# A helical minibinder against a RimI-like acetylase

The starting design is a 73-residue minibinder that lays its third and fourth helices against the ribosomal protein S18 acetylase RimI-like enzyme from Actinomycetota. Every structure and effect described here is a computational prediction, not a measurement.

Target sequence: MHRDVIFAARRVDHPDAATMLNVFYREQVGRYGWAESVDLDPGNYEAPDGLFIVIYRDGVPVGCGGCRRFEPGSATFEIKKTYLVPQARGHGLGQRLLDVLEDTAERGGARRIILETGVRNDAALRLFTRNGYTPTARYVAGRDPAINRAFEKMMTRSPRTVTTEDAQSAIA

Starting binder: MLTTEEIIEKYFEKHPELKEGYEKLKEEDPSMAQYFEKYIAAIEKVYENEDDEELKKYYEEFDLGILKQILKQ

The predicted pose of the binder on its target:
């Protein structure tokens, strides 16, 4: 059965983005007893230094994820807030989301991508390890290291020249 | 200043049960074996620079689990 899946850029304060971030937050609290507060500052994850994606299946939001330059002028980008609702898992959407976020970071000049994920999030761990991410030093102050593990991926070459059309095509 | 090969051999001294699986992985999936090696190099660098001994114990248990999972592919 064919399903209509769309990856759309959204401001983090877009209603569908906010919904996904709140669903993710509630799931994290249920799983770990705690989660980072939802931050809807629209300055997060915006061009030229980032991107936030909402994933739709048949017009319904089923996931999200973002990347952003870690610090002004840095060649390090951070991936955050990658999430799929349970019923959307197991269909390759996580890999497609990661591809879009990595492409965005590379086009922004990333030589390094960092992220933190839950040590009990088996699906995320498998996704990142199969995509070449390896452990790195913790970089978020105040995080409980028994719950989260920091990972990195080094980019080997500058990406191809990026056009607006290429970026929008990768999102689709 | 240890080479990647020396780092990996020291890791196998601590976890000899991984060596057979690693040798098999090198034959069957060289690119994944290269990733396995990179993983070990990365965690040893993290351990070297982390002063919290209790955290290092936790990381060591976690990372061993991941490495075993890689070998089961």
């Amino acid at each position: 059965m064919h399903r209509d899946v769309i990856f759309a850029a959204r401001r983090v304060d877009h209603p569908d983005a906010a919904t996904m971030l709140n669903v993710f937050y509630r799931e994290q609290v249920g799983r770990y007893g705690w989660a980072e507060s939802v931050d809807l500052d629209p300055g997060n994850y915006e061009a030229p230094d980032g991107l936030f994606i909402v994933i739709y299946r048949d017009g319904v939001p089923v996931g999200c994820g973002g990347c952003r330059r870690f610090e002004p002028g840095s060649a390090t980008f951070e991936i955050k807030k990658t999430y799929l609702v349970p019923q959307a898992r197991g269909h390759g959407l996580g890999q497609r989301l990661l591809d879009v976020l990595e492409d965005t970071a590379e086009r922004g000049g990333a030589r390094r991508i960092i992220l933190e994920t839950g040590v009990r999030n088996d699906a995320a761990l498998r996704l990142f390890t199969r995509n070449g991410y390896t452990p790195t030093a913790r970089y978020v102050a105040g995080r409980d290291p028994a719950i989260n593990r920091a990972f990195e991926k080094m980019m080997t070459r500058s990406p191809r020249t990026v056009t607006t059309e290429d970026a929008q095509s990768a999102i689709a | 200043m240890l080479t990647t090969e020396e780092i990996i051999e020291k890791y196998f001294e601590k976890h000899p049960e991984l060596k057979e699986g690693y040798e098999k992985l090198k034959e069957e999936d060289p690119s994944m074996a290269q990733y396995f090696e990179k993983y070990i190099a990365a965690i040893e660098k993290v351990y070297e620079n982390e002063d919290d001994e209790e955290l290092k114990k936790y990381y060591e248990e976690f990372d061993l689990g991941i490495l075993k999972q890689i070998l089961k592919q």

Residues numbered above 100 belong to the target, and the others to the binder unless stated otherwise. On helix 3, Tyr39 and Ile43 rest on Pro135, and Val46 on Thr136. On helix 4, Phe62 covers a hydrophobic patch around Val119, while Asp63 pairs with Arg149. Between the helices, Glu50 pairs with Arg138. Each step mutates the parent sequence, meaning the best design so far.

## Around the target's Arg138 and Arg149

Step 1 is p.Tyr47Ile + p.Asp63Pro. Tyr47 only grazes Arg149, whereas Asp63 forms a salt bridge with it. The predicted verdict is a large loss. No reliable pose emerges, plausibly because proline both removes the charge and disrupts helix 4.

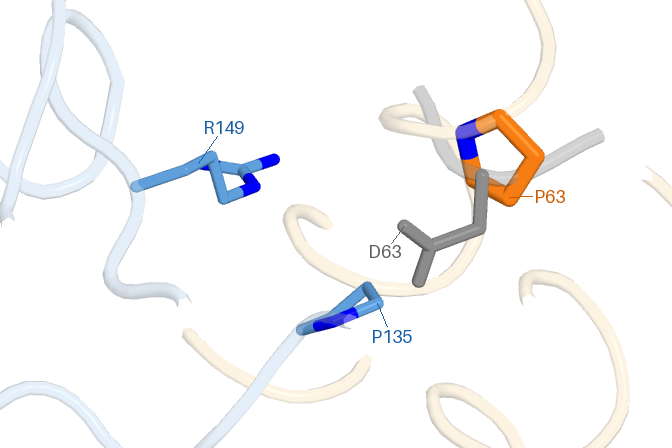
The p.Asp63Pro site beside Pro135 and Arg149, with the old side chain gray, the new one orange and target residues blue. Only one of the repeated predictions is pictured each time, with dashes for its possible hydrogen bonds; only those that persist from model to model count as bonds in the text.

Step 2, p.Glu50Phe + p.Tyr59Phe, replaces the acid paired with Arg138 and the tyrosine lying against Arg149. Modelled engagement of the target wanes sharply. The binder cannot be placed with confidence, and either the lost carboxylate or the lost hydroxyl could contribute.

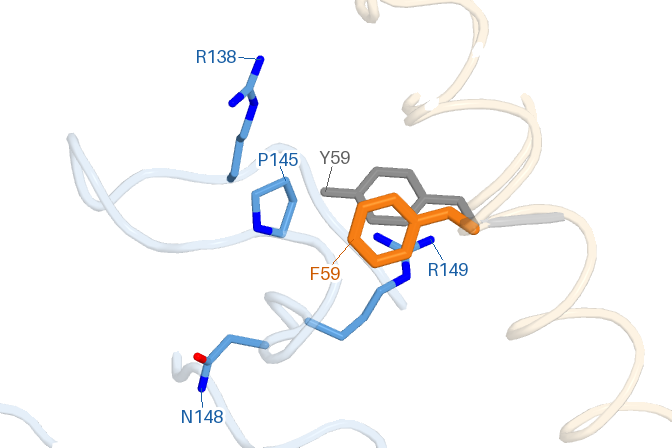
The p.Tyr59Phe site near target Arg138, Pro145 and Arg149, with the variant laid onto the parent's pose.

## Helix 3 and the stretch around target Thr134

In step 3, p.Tyr35Arg + p.Tyr59His, the outgoing Tyr35 covers Thr129 and Gly132 through Thr134 and hydrogen-bonds to the Tyr133 backbone, while Tyr59 leans on Arg149. Predicted affinity decreases relative to the parent sequence. Arg35 bonds to the Arg130 backbone, and His59 to that of Pro145 while still touching Arg149. Helix 3 gains packing and Leu55 leaves Arg138, so the contacts give no simple explanation.

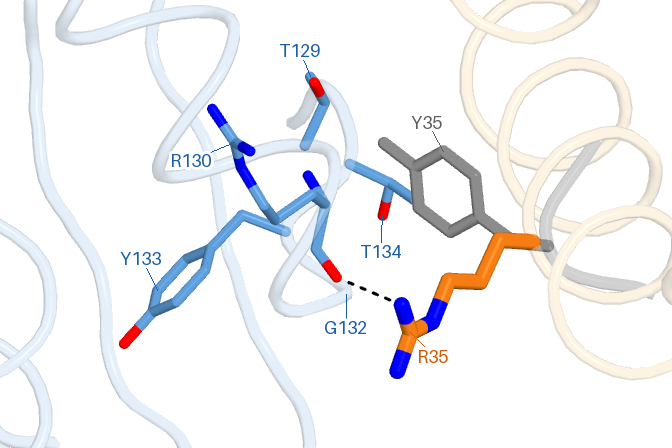
The p.Tyr35Arg site with target Thr129, Arg130, Tyr133 and Thr134.

Step 4 brings p.Ala42Leu + p.Gln69Glu. Ala42 just brushes Thr134 and Pro135, and Gln69 has no steady partner. This variant is dropped, as it is predicted to bind far worse. The pose changes, with Leu42 on target Arg57 and Val60, and Glu69 on target Arg31. Leucine may be too bulky for the original fit.

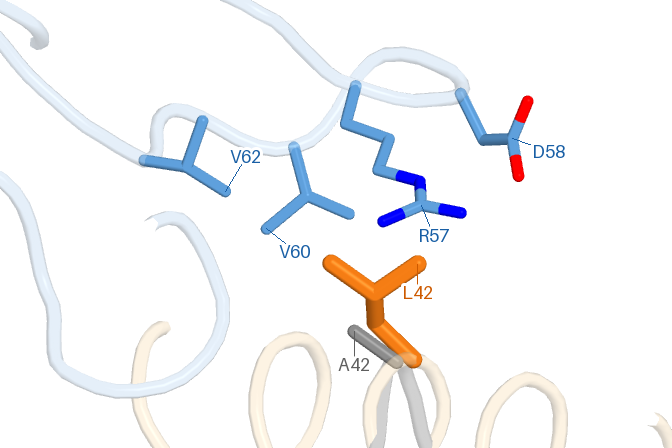
The p.Ala42Leu site near target Arg57 and Val60, with the old binder laid onto the new pose.

Step 5, p.Tyr35Ser + p.Leu55Asp, removes the ring over Thr129 and Tyr133 and the leucine against Arg138 and Pro145. The computed verdict is a gain, and both mutations enter the parent sequence. Ser35 has no steady contact, but Asp55 forms a salt bridge with Arg138 and still touches Pro145. Tyr39 reaches Phe151, and Tyr58 and Tyr59 settle on Pro145. Giving the arginine a complementary charge is an appealing explanation, though the smaller serine may also help the helices seat.

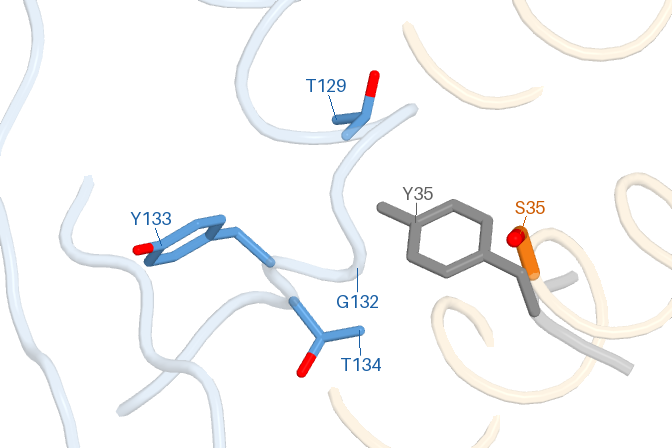
The p.Tyr35Ser site with target Thr129, Gly132, Tyr133 and Thr134.

## Along the target helix from Asp122 to Arg130

Step 6 is p.Asp63Trp + p.Gln69His. Asp63 pairs with Arg149, and Gln69 now skims Asp122 and Arg126. Predicted engagement falls steeply. There is no dependable pose, perhaps because a bulky neutral indole cannot stand in for the carboxylate.

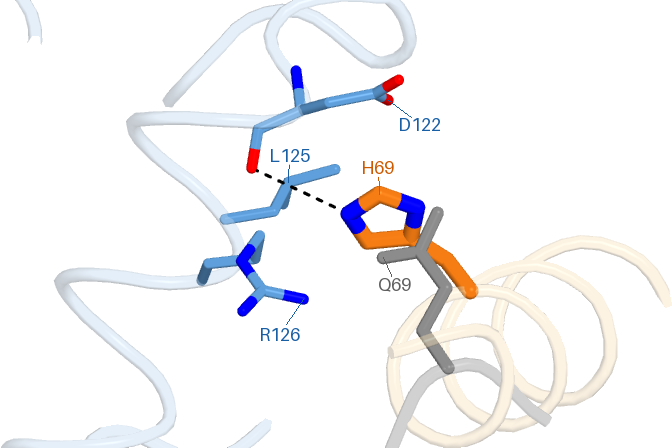
The p.Gln69His site with target Asp122, Leu125 and Arg126.

Step 7, p.Met32Glu + p.Tyr47Glu, changes residues in faint contact with Arg130 and Arg149, respectively. Computed affinity drops far below that of the parent sequence. Neither glutamate finds a steady partner, and Val46 replaces Ile43 on Pro135. A nearby arginine evidently does not guarantee a salt bridge, but these small shifts hardly explain so large a loss.

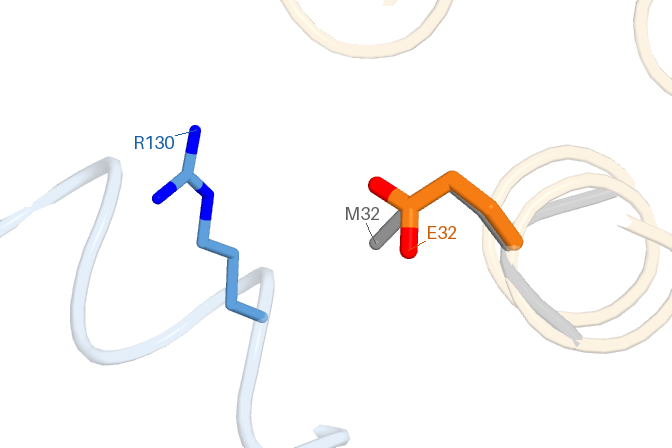
The p.Met32Glu site beside target Arg130.

Step 8, p.Asp63Glu + p.Ile66Met, lengthens the acid facing Arg149 and the hydrophobic side chain on Leu125. The variant is discarded, with much weaker binding expected. Conservative as both mutations look, no convincing pose remains. The reach of the acid or the branched shape of isoleucine may matter.

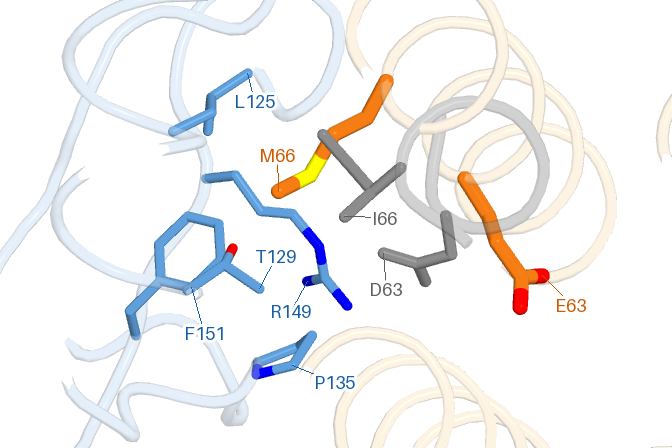
The p.Asp63Glu + p.Ile66Met sites with target Leu125, Arg149 and Phe151.

In step 9, p.Lys38Asn + p.Ile66Glu, the old lysine scarcely reaches Thr134, while the isoleucine rests on Leu125. The predicted verdict is a heavy loss. Again the binder has no trustworthy placement, and I suspect the cost of putting a charge against leucine.

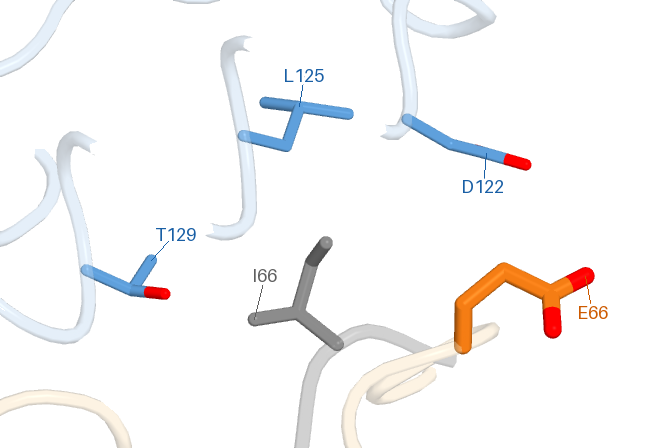
The p.Ile66Glu site near target Asp122, Leu125 and Thr129, with the variant laid onto the parent's pose.

## Packing around the target's Pro135 and Pro145

Step 10 is p.Met32Asp + p.Tyr59Ile. Met32 grazes Arg130, while Tyr59 lies on Pro145 and Arg149 and hydrogen-bonds to Arg138. Modelled engagement wanes. Asp32 has no steady partner, Ile59 keeps the packing without the hydrogen bond, and Val46 again replaces Ile43 on Pro135. The missing bond may be part of the cost.

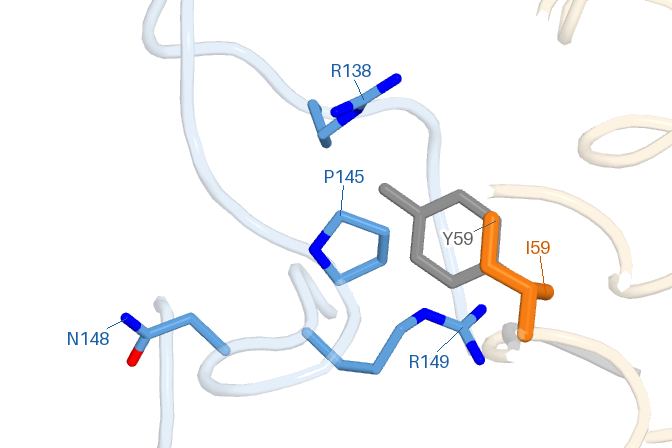
The p.Tyr59Ile site with target Arg138, Pro145 and Arg149.

Step 11, p.Tyr39Phe + p.Tyr58Glu, alters one ring touching Thr129, Pro135 and Phe151 and another touching Pro145 and Ala146. Predicted affinity roughly matches that of the parent sequence, which is retained. Phe39 keeps only Pro135, while Glu58 keeps both neighbors. Unless the effects cancel, neither the hydroxyl at 39 nor the ring at 58 seems essential.

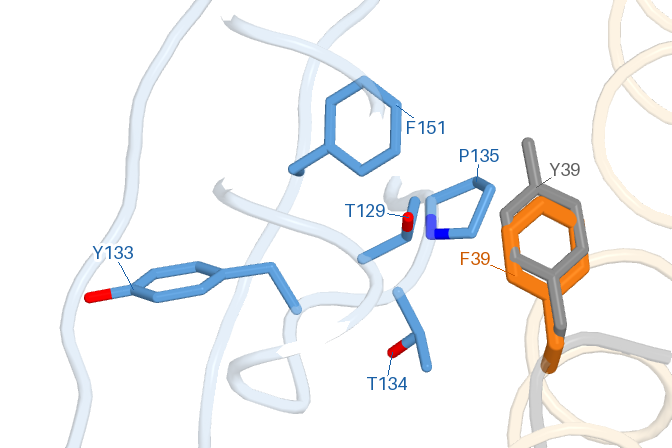
The p.Tyr39Phe site with target Thr129, Pro135 and Phe151.

Step 12, p.Lys38Arg + p.Tyr59Thr, exchanges the lysine at the edge of Thr134 and the tyrosine spanning Arg138, Pro145 and Arg149. This one is dropped, with far poorer binding predicted. Arg38 remains marginal, and Thr59 touches only Arg149, probably being too short to span the site.

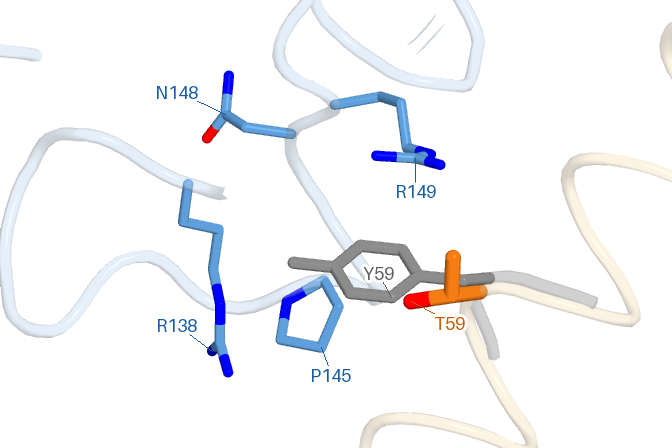
The p.Tyr59Thr site with target Arg138, Pro145 and Arg149.

Step 13, p.Tyr59Ala + p.Asp63His, removes that same tyrosine along with the acid paired to Arg149. The computed verdict is a loss. Ala59 hardly reaches Arg149, and His63 lies on Pro135, which Ile43 leaves. Arg149 picks up Asp55 and Tyr47, while Arg138 loses its salt bridges to Glu50 and Asp55. The rearrangement seems to satisfy one arginine at the other's expense.

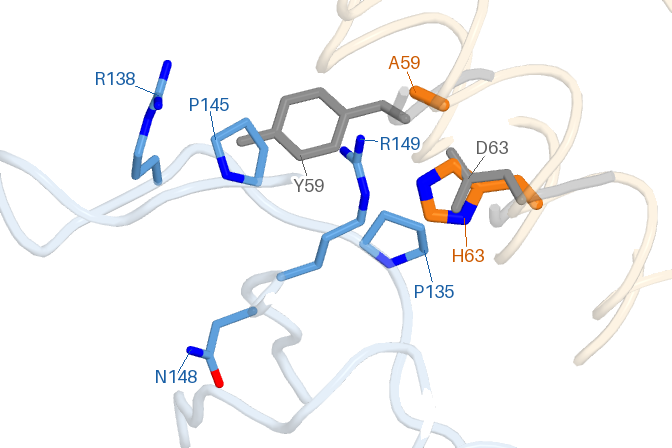
The p.Tyr59Ala + p.Asp63His sites with target Pro135, Arg138, Pro145 and Arg149.

## The target's Val119, Phe151 and their surroundings

Step 14 is p.Tyr58Arg + p.Phe62Val. Tyr58 sits on Pro145 and Ala146, and Phe62 on Val119, Leu125, Arg149 and Phe151. Predicted engagement intensifies, and both mutations join the parent sequence. Arg58 keeps Pro145 and forms a salt bridge with Asp144, while Val62 retains only Val119. Elsewhere, Met32 meets Arg126, Ser35 bonds to the Thr129 backbone, and Ile66 reaches Arg149. The benefit could come from the new charge pair, from closer seating around the smaller valine, or from both.

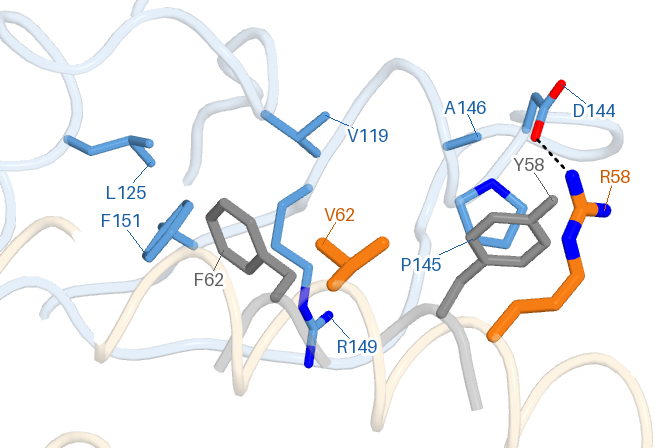
The p.Tyr58Arg + p.Phe62Val sites with target Val119, Asp144, Pro145 and Phe151.

In step 15, p.Tyr39Ile + p.Tyr59Arg, the first tyrosine contacts Pro135 and Phe151, and the second Pro145 and Arg149. Computed affinity decreases greatly against the parent sequence. Ile39 touches Thr129, Thr134 and Pro135, while Met32 leaves Arg126 and Ala42 leaves Thr134. Arg59 lands close to Arg138 and Arg149, making charge repulsion a likely contributor.

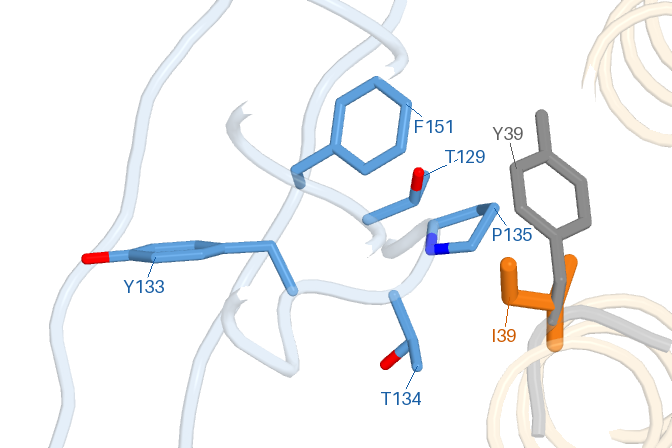
The p.Tyr39Ile site with target Thr129, Thr134, Pro135 and Phe151.

Step 16, p.Tyr39Met + p.Tyr59Trp, revisits those rings on Pro135 and Pro145. The variant is set aside, being expected to bind worse. Met39 trades Phe151 for Thr129, and Trp59 covers Arg138, Pro145 and Arg149. Val62 shifts from Val119 to Pro145, Gln69 loses its packing against Asp122, and Gln73 meets Arg126. The larger ring may be nudging helix 4 out of place.

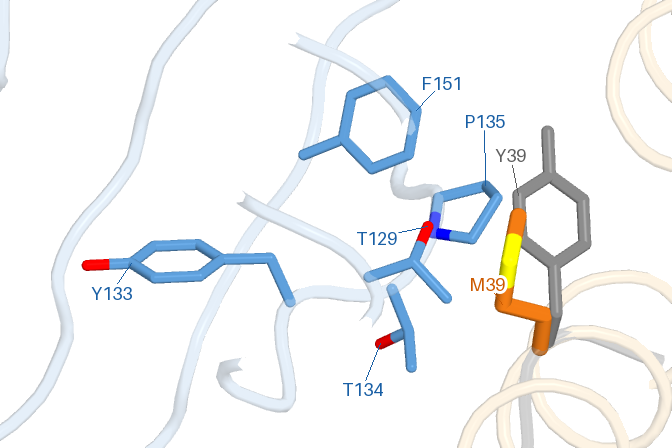
The p.Tyr39Met site with target Thr129, Pro135 and Phe151.

Step 17, p.Tyr59Val + p.Val62Trp, shrinks the residue on Pro145 and Arg149 and enlarges the one on Val119. The predicted verdict is a large loss. Val59 merely brushes Arg149, and Trp62 gains no new partner. Packing also disappears between Arg58 and Pro145, Ile66 and Arg149, and Gln69 and Asp122, suggesting that the relocated bulk loosens helix 4.

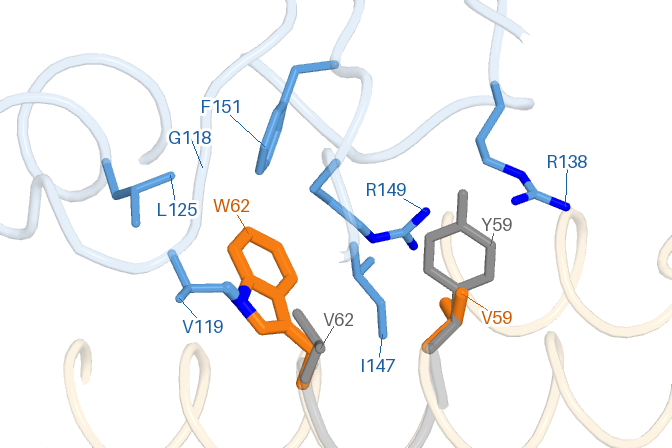
The p.Tyr59Val + p.Val62Trp sites with target Val119, Leu125, Arg138 and Arg149.

## The interface as a whole

The best design comes from step 14 and carries p.Tyr35Ser + p.Leu55Asp + p.Tyr58Arg + p.Phe62Val. It is predicted to bind better than the start, with a confidently modelled interface.

Final binder: MLTTEEIIEKYFEKHPELKEGYEKLKEEDPSMAQSFEKYIAAIEKVYENEDDEEDKKRYEEVDLGILKQILKQ

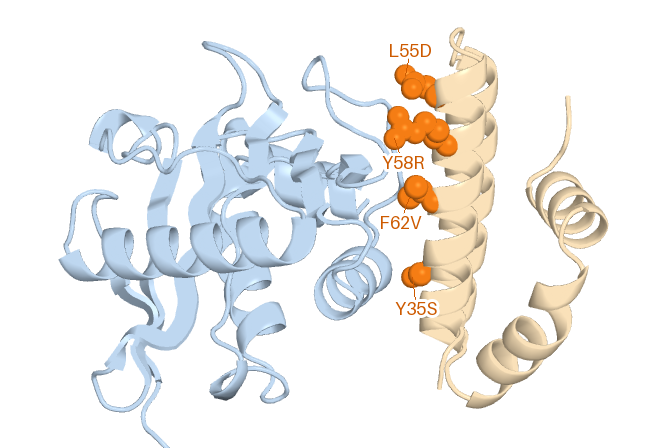
The final complex, with the target pale blue, the binder pale orange and side chains that differ from the start as orange spheres.

Because the mutations come in pairs, preferences at single positions remain inferences. The predictions favor a helix 4 that complements the target's charges, with Asp55 against Arg138, Arg58 against Asp144 and Asp63 against Arg149. They favor tyrosine at 59, lying on Pro145 and Arg149, and every variant replacing it fares worse. Compact Val62 on Val119 and branched Ile66 on Leu125 supply hydrophobic packing, while Gln69 and the nearby backbone hydrogen-bond to Asp122 and Arg126.

On helix 3, the favored arrangement has Met32 along the target helix, small residues at 35 and 42, an aromatic ring at 39 beside Ile43 on Pro135, and Val46 on Thr136. The predictions argue against positive charge at 59, extra bulk at 42, acids at 32, 47 or 66, and replacing Asp63 or Ile66, where even a conservative pair of substitutions loses the pose.